Biochemist: The target is an M15 family peptidase from Gammaproteobacteria: MPKFSPTSLERLATCHEDLQVLFSEIIKDCDCSILIGHRNQQDQDVAYVAGKSTLLFPHSKHNRLPAFAVDVAPYPIKWEEYNQFYYLGGLVVGTAIKLFKEGRMKHRLRWGGDWNRNHQVSDQTFNDLVHFELVEGDDG

The starting binder is a nanobody, numbered sequentially along its chain: QVQLVETGGGLVQPGGSLRLSCTASGFDDDVQYMTWYRQAPGKQRELVAVISRIGGKTNYTDSVRGRFTISRDNTKNMVYLQMNSLKPEDTAVYYCNVYSSDSWGQGTQVTVSS

This is the structural model for those sequences.
Amino acid sequence: MPKFSPTSLERLATCHEDLQVLFSEIIKDCDCSILIGHRNQQDQDVAYVAGKSTLLFPHSKHNRLPAFAVDVAPYPIKWEEYNQFYYLGGLVVGTAIKLFKEGRMKHRLRWGGDWNRNHQVSDQTFNDLVHFELVEGDDG
Amino acid sequence: QVQLVETGGGLVQPGGSLRLSCTASGFDDDVQYMTWYRQAPGKQRELVAVISRIGGKTNYTDSVRGRFTISRDNTKNMVYLQMNSLKPEDTAVYYCNVYSSDSWGQGTQVTVSS
């Protein structure tokens, strides 16, 4: 049974409780690495310049304390093996739906592979497959 | 712990070129970006250039776009900054870093003066 590294646990601890509950379930069956939770201004500036984010600090869900977003990759990380990122994305989304229905998460989840949350990856521009965020309000 | 060693700085005339090198160690394979920053006297440290670990995509702040090129060696933990058409306002201590690191090297001084 996979376990998070100390580094991944530290990063996950910066995130909202819902994200902690979610990825504590995911790691039981799917090995993954927490790449970043909370993103400070220095990190957000890099993400903006790199084109990963269209937002300046403090407007990203990663910038909140606790963070309402987390970046996660399948382990071992093979950045060119896109199918593994889609597999993880599907598993995470499916688990989040179940946890929300069971009342174990208070927020719904949005994944960077399915921004409009229609469960169709083919209608998205290929973008930010590592990104998962909590949805607030009715727009979720 | 992340360790960063910058080299290649020096004194150069306006319009000249320099190539900076950075050895970065002590970071995990999950690091997404490598960066160059600079800090002029009396100024805050500012981001200059970013390179993605995957695909080698690059981007720059407007003040250096078209003059500076960030690159990396995939087989070594090395990142480079090629600086062309240098101007006096490029005078600064240059630092490399990796994404999410709060560790810094000593930097390398670049001075552009006639």
């Amino acid at each position: 049974m996979p376990k998070f590294s100390p580094t991944s646990l530290e990063r996950l601890a910066t995130c909202h409780e819902d994200l902690q509950v979610l990825f504590s379930e995911i790691i039981k069956d799917c090995d993954c690495s927490i790449l970043i939770g909370h993103r400070n201004q220095q990190d957000q500036d890099v993400a903006y310049v790199a084109g990963k984010s269209t937002l300046l600090f403090p407007h990203s869900k990663h910038n909140r304390l606790p963070a309402f977003a987390v970046d996660v990759a399948p382990y071992p990380i093979k950045w060119e093996e896109y199918n593994q990122f889609y597999y993880l994305g599907g598993l995470v989304v499916g688990t989040a739906i179940k946890l929300f229905k069971e009342g174990r998460m208070k927020h719904r989840l949005r994944w960077g592979g399915d921004w409009n949350r229609n469960h169709q990856v083919s209608d998205q521009t290929f973008n930010d497959l590592v990104h998962f965020e909590l949805v607030e309000g009715d727009d979720g | 712990q992340v360790q960063l060693v910058e080299t290649g700085g020096g004194l150069v005339q306006p319009g000249g070129s320099l190539r900076l090198s950075c050895t970065a160690s002590g970071f995990d394979d999950d690091v997404q970006y490598m960066t160059w920053y600079r800090q002029a006297p009396g100024k805050q440290r500012e981001l200059v250039a970013v390179i993605s670990r995957i695909g080698g995509k690059t981007n720059y702040t407007d003040s250096v776009r078209g003059r500076f090129t960030i690159s990396r060696d995939n087989t070594k933990n090395m990142v480079y900054l090629q600086m062309n058409s240098l101007k006096p306002e490029d005078t600064a201590v240059y630092y490399c870093n990796v994404y999410s690191s709060d560790s810094w090297g000593q930097g390398t001084q670049v001075t552009v003066s006639s």

Structural biologist: All structures and outcomes here are computed predictions, untested by experiment.

Biochemist: Rate this binder mutant: tyrosine in place of Asp30, tryptophan in place of Ile54, and leucine in place of both Tyr99 and Ser100.

Structural biologist: Very harmful, the predictions say. Originally, Asp30 in CDR1 forms a salt bridge with target Arg11, and Ile54 in CDR2 rests on target Trp79. In CDR3, Tyr99 and Ser100 hydrogen-bond to target Arg39 and Asp43, respectively. The mutant cannot be placed reliably, and no single swap can be blamed.

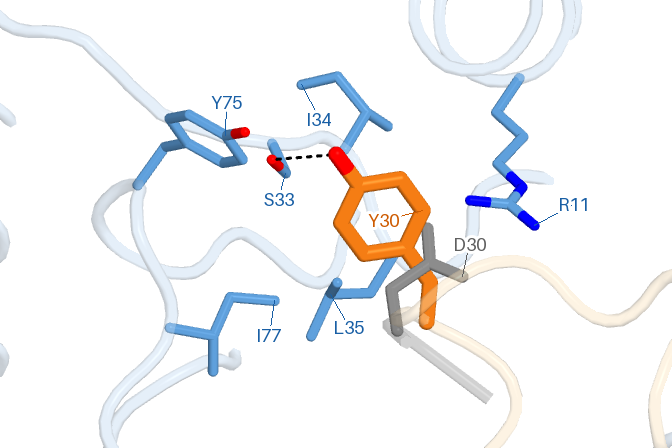
Tyrosine (orange) in place of Asp30 (gray), with target residues including Arg11 and Leu35 (blue). These views use one predicted model apiece and draw its polar contacts as dashes; some don't hold up in repeat predictions, and the text doesn't count them.

Biochemist: Does phenylalanine in place of Tyr99 tend to improve or spoil binding?

Structural biologist: It seems to do neither in the model, so the starting design stays. The hydrogen bond to target Arg39 goes, but the ring still lies against target Ile36, Asp43 and Val46. That suggests the packing matters more than the hydroxyl.

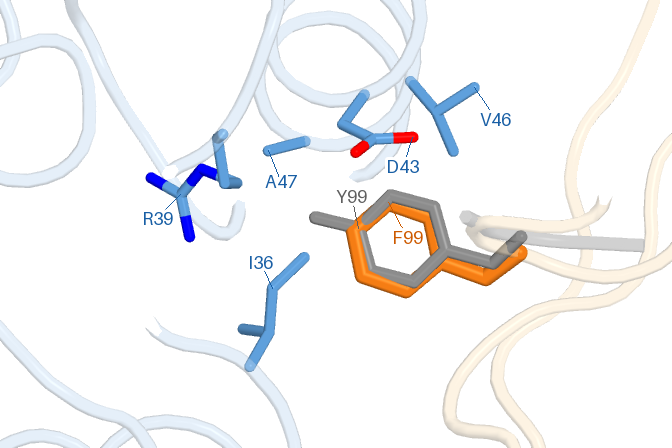
Phenylalanine in place of Tyr99, with target Ile36, Arg39, Asp43 and Val46.

Biochemist: Tell me if valine in place of Tyr33 compromises binding.

Structural biologist: Yes, predicted binding is severely compromised. This CDR1 tyrosine covers Val46 and Ala50 on a target helix and Lys52 in the loop beyond. No dependable pose emerges with valine, which is probably too short to span that surface.

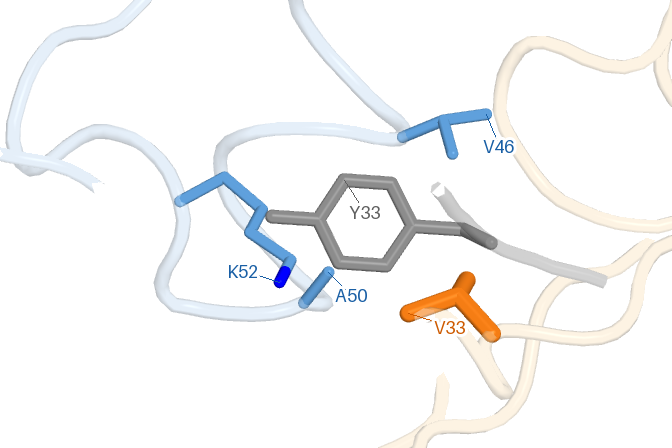
Valine in place of Tyr33, with target Val46, Ala50 and Lys52.

Biochemist: How would you rate asparagine in place of Ile54?

Structural biologist: Harmful, as modelled. Isoleucine lies against target Trp79, whereas the mutant's placement is uncertain. A small polar amide presumably offers the indole ring too little nonpolar surface.

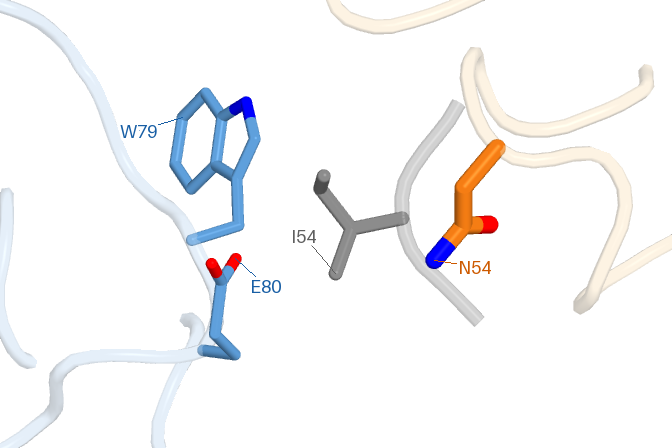
Asparagine in place of Ile54, with target Trp79 and Glu80.

Biochemist: Do glycine in place of Ser100 and asparagine in place of Ser101 improve or spoil binding?

Structural biologist: Together they are predicted to improve it, and this becomes the running best. Position 100 loses its side-chain hydrogen bond to target Asp43, but the pair's backbone bonds to target Asp43 and Gln42 persist. Binder Tyr99 now leans on target Arg39, and binder Asp102 hydrogen-bonds to target Asn40, though it also approaches the like-charged Asp43. CDR3 may settle more snugly, but neither swap can be credited alone.

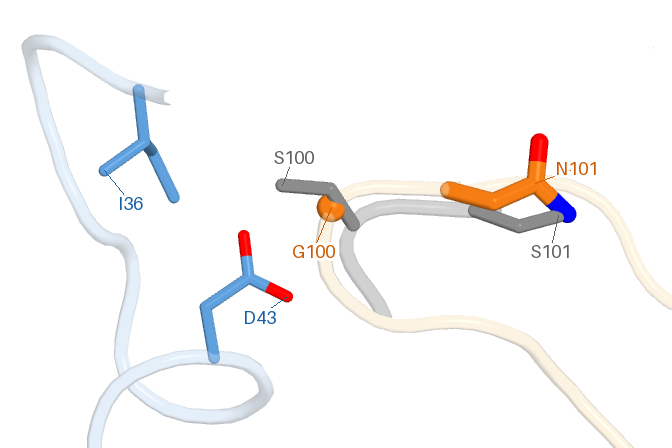
Glycine in place of Ser100 and asparagine in place of Ser101, with target Ile36 and Asp43.

Biochemist: Tell me whether glutamate in place of Tyr99 compromises binding.

Structural biologist: Yes, computed binding falls far below the running best. The tyrosine nestles among target Ile36, Arg39, Asp43 and Val46, while glutamate only grazes target Ile36, Asp43 and Lys52. Losing the ring and bringing a negative charge near Asp43 probably both hurt.

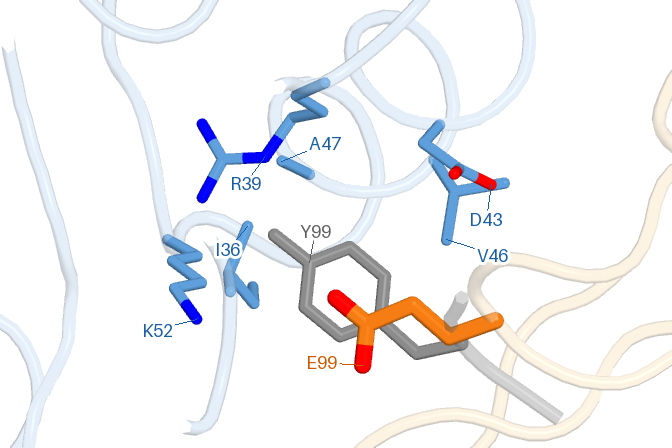
Glutamate in place of Tyr99, with target Ile36, Arg39, Asp43 and Lys52.

Biochemist: Rate serine in place of both Tyr33 and Asn97, methionine in place of Tyr99, and tyrosine in place of Gly100.

Structural biologist: Very harmful, by prediction. Both original tyrosines press on the target helix, Gly100's backbone bonds to target Asp43, and Asn97 merely brushes target Gln42. The mutant has no trustworthy pose. Removing two packing rings is a plausible cause, though the swaps cannot be separated.

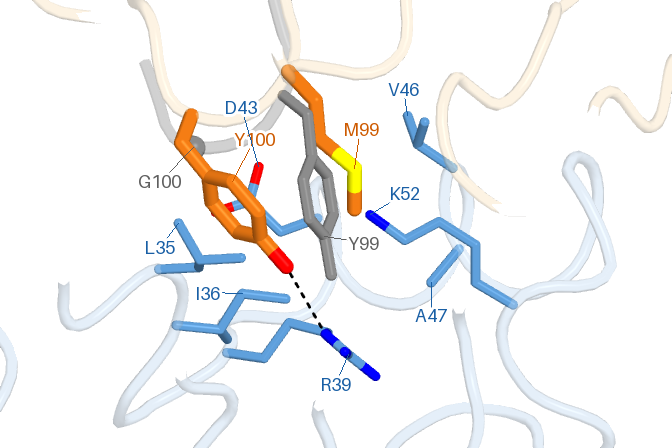
Methionine in place of Tyr99 and tyrosine in place of Gly100, with target Ile36, Arg39 and Asp43.

Biochemist: Take leucine in place of Gln32, methionine in place of Arg53, and serine in place of both Gly100 and Asn101. Does that improve or spoil binding?

Structural biologist: It is expected to spoil it badly. Position 32 in CDR1 keeps target Trp79 but trades target Leu35 for Ile36, and position 53 makes no lasting contact either way. Ser100 hydrogen-bonds to target Asp43, yet the backbone bonds from 100 and 101 disappear. Binder Asp102 also loses target Asn40, and binder Trp104 loses target Gln42, suggesting that CDR3 loosens.

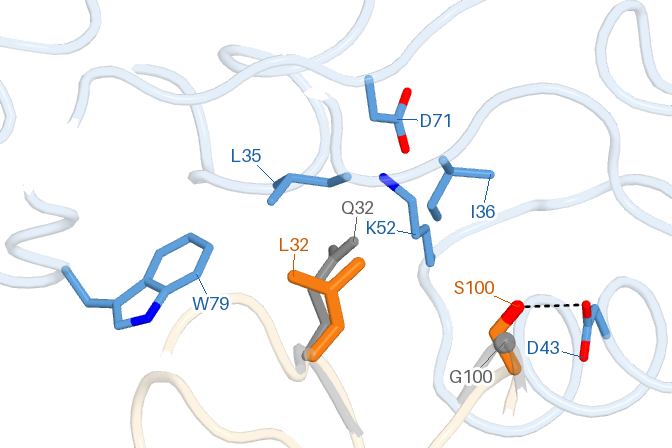
Leucine in place of Gln32 and serine in place of Gly100, with target Ile36, Asp43 and Trp79.

Biochemist: Does arginine in place of Ile54 compromise binding?

Structural biologist: Yes, modelled binding is weaker. Arginine sits against target Trp79 as isoleucine does, and binder Asp102 is no longer close to the like-charged target Asp43, so the contacts don't explain the decline.

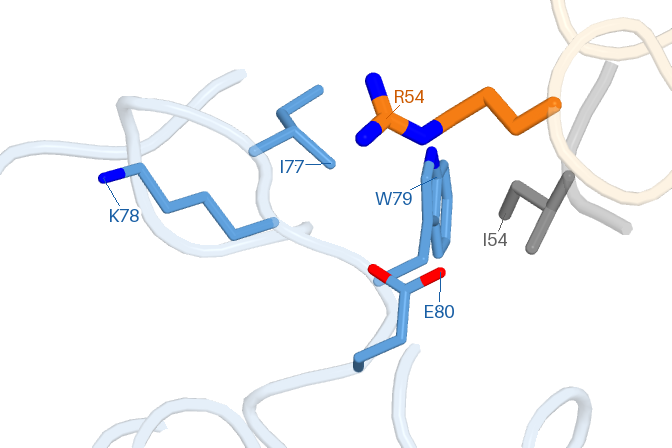
Arginine in place of Ile54, with target Trp79 and Glu80 and the old binder overlaid on the new pose.

Biochemist: Rate leucine in place of Asn59 together with tyrosine in place of Asp102.

Structural biologist: Very harmful, according to the model. Asn59 in CDR2 touches target Val49 and hydrogen-bonds to its backbone, while Asp102 bonds to target Asn40. Leucine's side chain cannot hydrogen-bond and tyrosine may be too bulky, but without a reliable pose the cause remains conjecture.

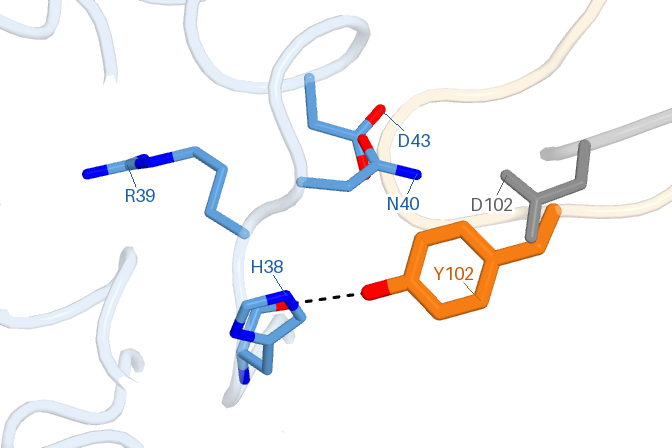
Tyrosine in place of Asp102, with target Arg39, Asn40 and Asp43.

Biochemist: Do glutamine in place of Asp28 and glutamate in place of Tyr33 tend to improve or spoil binding?

Structural biologist: They tend to spoil predicted binding. Position 28 in CDR1 loses a glancing contact with target Thr7. Glu33 still reaches target Val46, Ala50 and Lys52, adding a salt bridge to that lysine. However, binder Asp30 and Tyr99 stop packing against target Leu35 and Arg39, respectively. The new charge pair apparently cannot offset the losses.

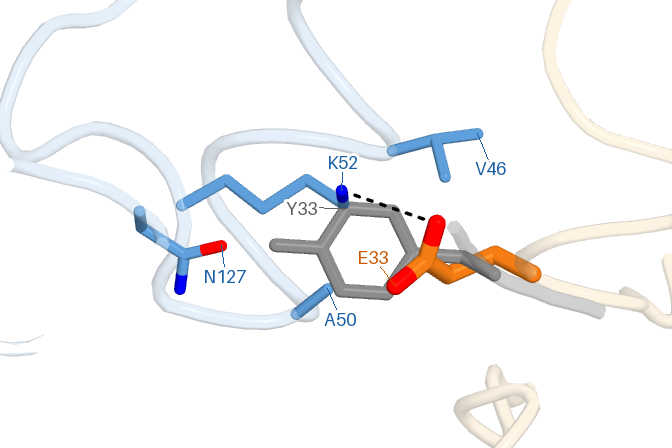
Glutamate in place of Tyr33, with target Val46, Ala50 and Lys52.

Biochemist: Tell me if this compromises binding: methionine in place of Gln32, glutamate in place of Met34, arginine in place of Ile54, and asparagine in place of Asp102.

Structural biologist: It doesn't; it strengthens predicted binding, and all four swaps join the running best. Met32 keeps target Leu35 and Trp79 and adds Lys52 and Val130, a largely nonpolar patch that should suit it. Arg54 meets target Tyr82 as well as Trp79. Asn102 retains the bond to target Asn40 without putting a negative charge beside Asp43. Position 34 has no steady contact before or after. Since Arg54 hurts alone, its effect may depend on its companions, or they may outweigh it.

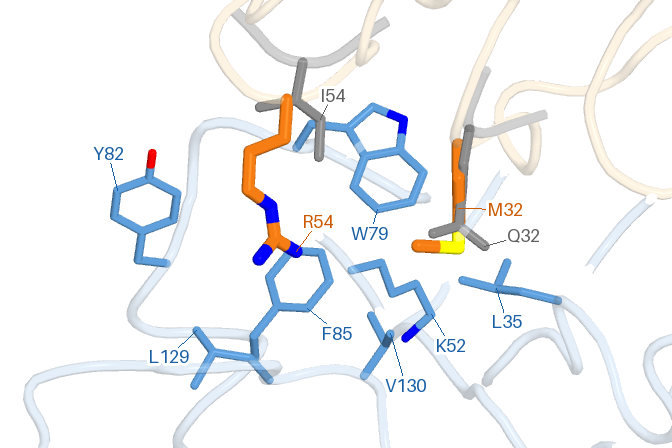
Methionine in place of Gln32 and arginine in place of Ile54, with target Leu35, Trp79, Tyr82 and Val130.

Biochemist: How do you rate glycine in place of Asp28?

Structural biologist: Beneficial, as computed, so it enters the running best. Neither residue holds a steady contact with the target here, so the contacts offer no explanation. Glycine might let CDR1 bend more easily.

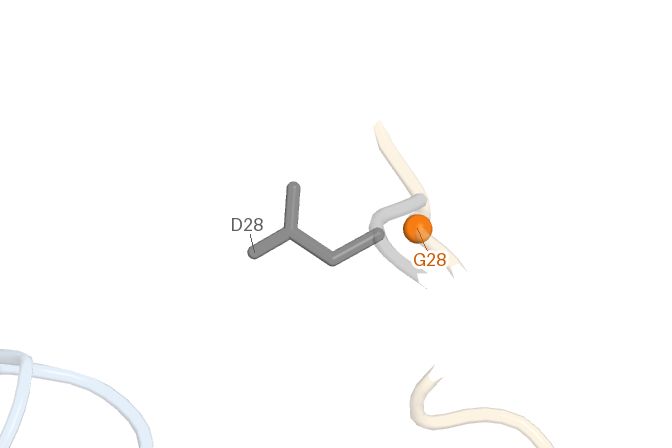
Glycine in place of Asp28, with no target residue near enough to draw.

Biochemist: Do tryptophan in place of Thr35 and isoleucine in place of Val50 improve or spoil binding?

Structural biologist: They are predicted to spoil it severely. Binder Thr35 in CDR1 touches target Val46, and binder Val50 in CDR2 fits against target Val46, Val49 and Ala50. The mutant finds no convincing pose, perhaps because larger side chains crowd the helix out.

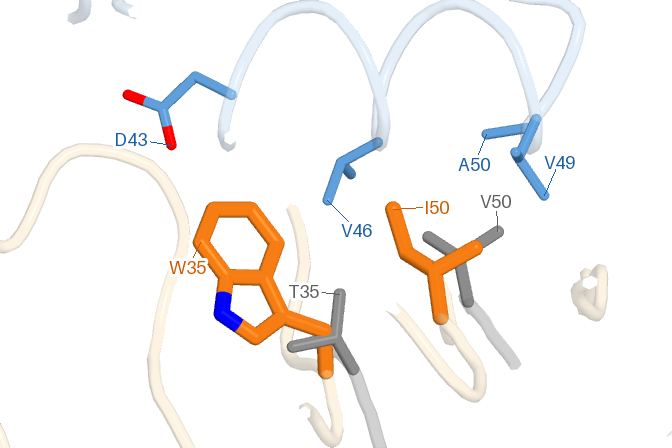
Tryptophan in place of Thr35 and isoleucine in place of Val50, with target Val46, Val49 and Ala50.

Biochemist: Is binding compromised by asparagine in place of Val50, valine in place of both Arg54 and Asn59, and aspartate in place of Asn97?

Structural biologist: Yes, heavily, in the prediction. In the running best, Val50 and Asn59 hold the target helix around Val49, Arg54 contacts target Tyr82 and Trp79 and bonds to the latter's backbone, and Asn97 skims target Gln42. Lost packing and hydrogen bonds could both contribute, but the mutant's position is too uncertain to tell.

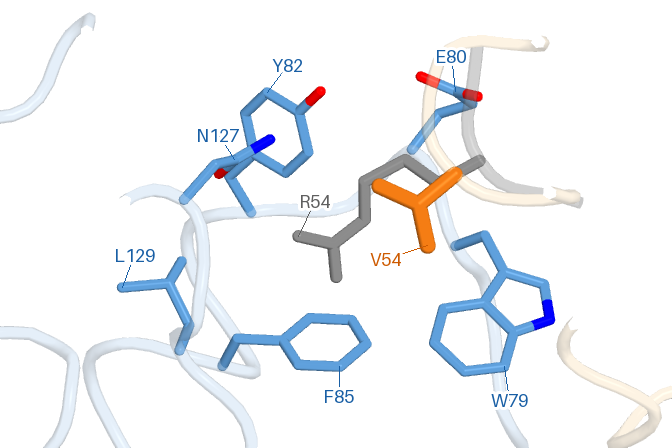
Valine in place of Arg54, overlaid on the earlier design's pose, with target Trp79, Glu80 and Tyr82.

Biochemist: Which design is best overall?

Structural biologist: The one carrying Gly28, Met32, Glu34, Arg54, Gly100, Asn101 and Asn102. It has a confidently modelled interface and is predicted to bind far better than the start: QVQLVETGGGLVQPGGSLRLSCTASGFGDDVMYETWYRQAPGKQRELVAVISRRGGKTNYTDSVRGRFTISRDNTKNMVYLQMNSLKPEDTAVYYCNVYGNNSWGQGTQVTVSS

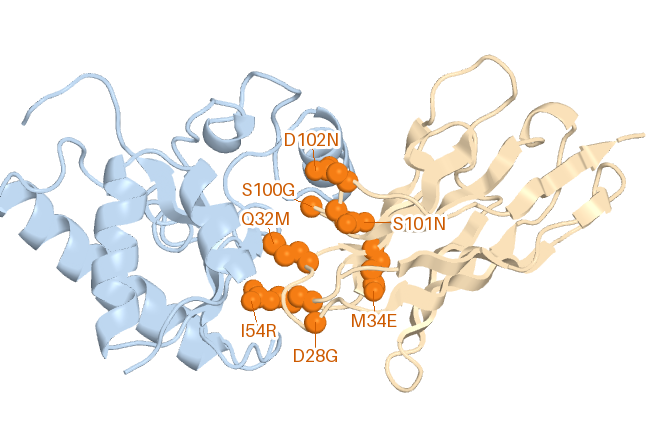
The final complex, with the target pale blue, the binder pale orange and side chains changed from the start as orange spheres.

Biochemist: What does this target want from a binder?

Structural biologist: The predictions favor covering the target helix around Val46 with aromatic rings at binder positions 33 and 99, where phenylalanine also serves at 99. Binder Thr35, Val50 and framework Leu47 complete that packing, and Asn59 bonds to the helix backbone. In CDR3, they favor Gly100 and Asn101 together for backbone hydrogen bonds, followed by a neutral amide facing target Asn40. Around target Trp79 they favor the long side chains of Met32 and Arg54, though these and Asn102 are supported only as a set with Glu34. Glycine is preferred at binder position 28, and Asp30 keeps its salt bridge to target Arg11.

They argue against valine at 33, glutamate at 99, and asparagine or an unaccompanied arginine at 54. Less certainly, because those swaps come in groups, they also discourage added bulk at 35 and 50 and nonpolar replacements for Asn59.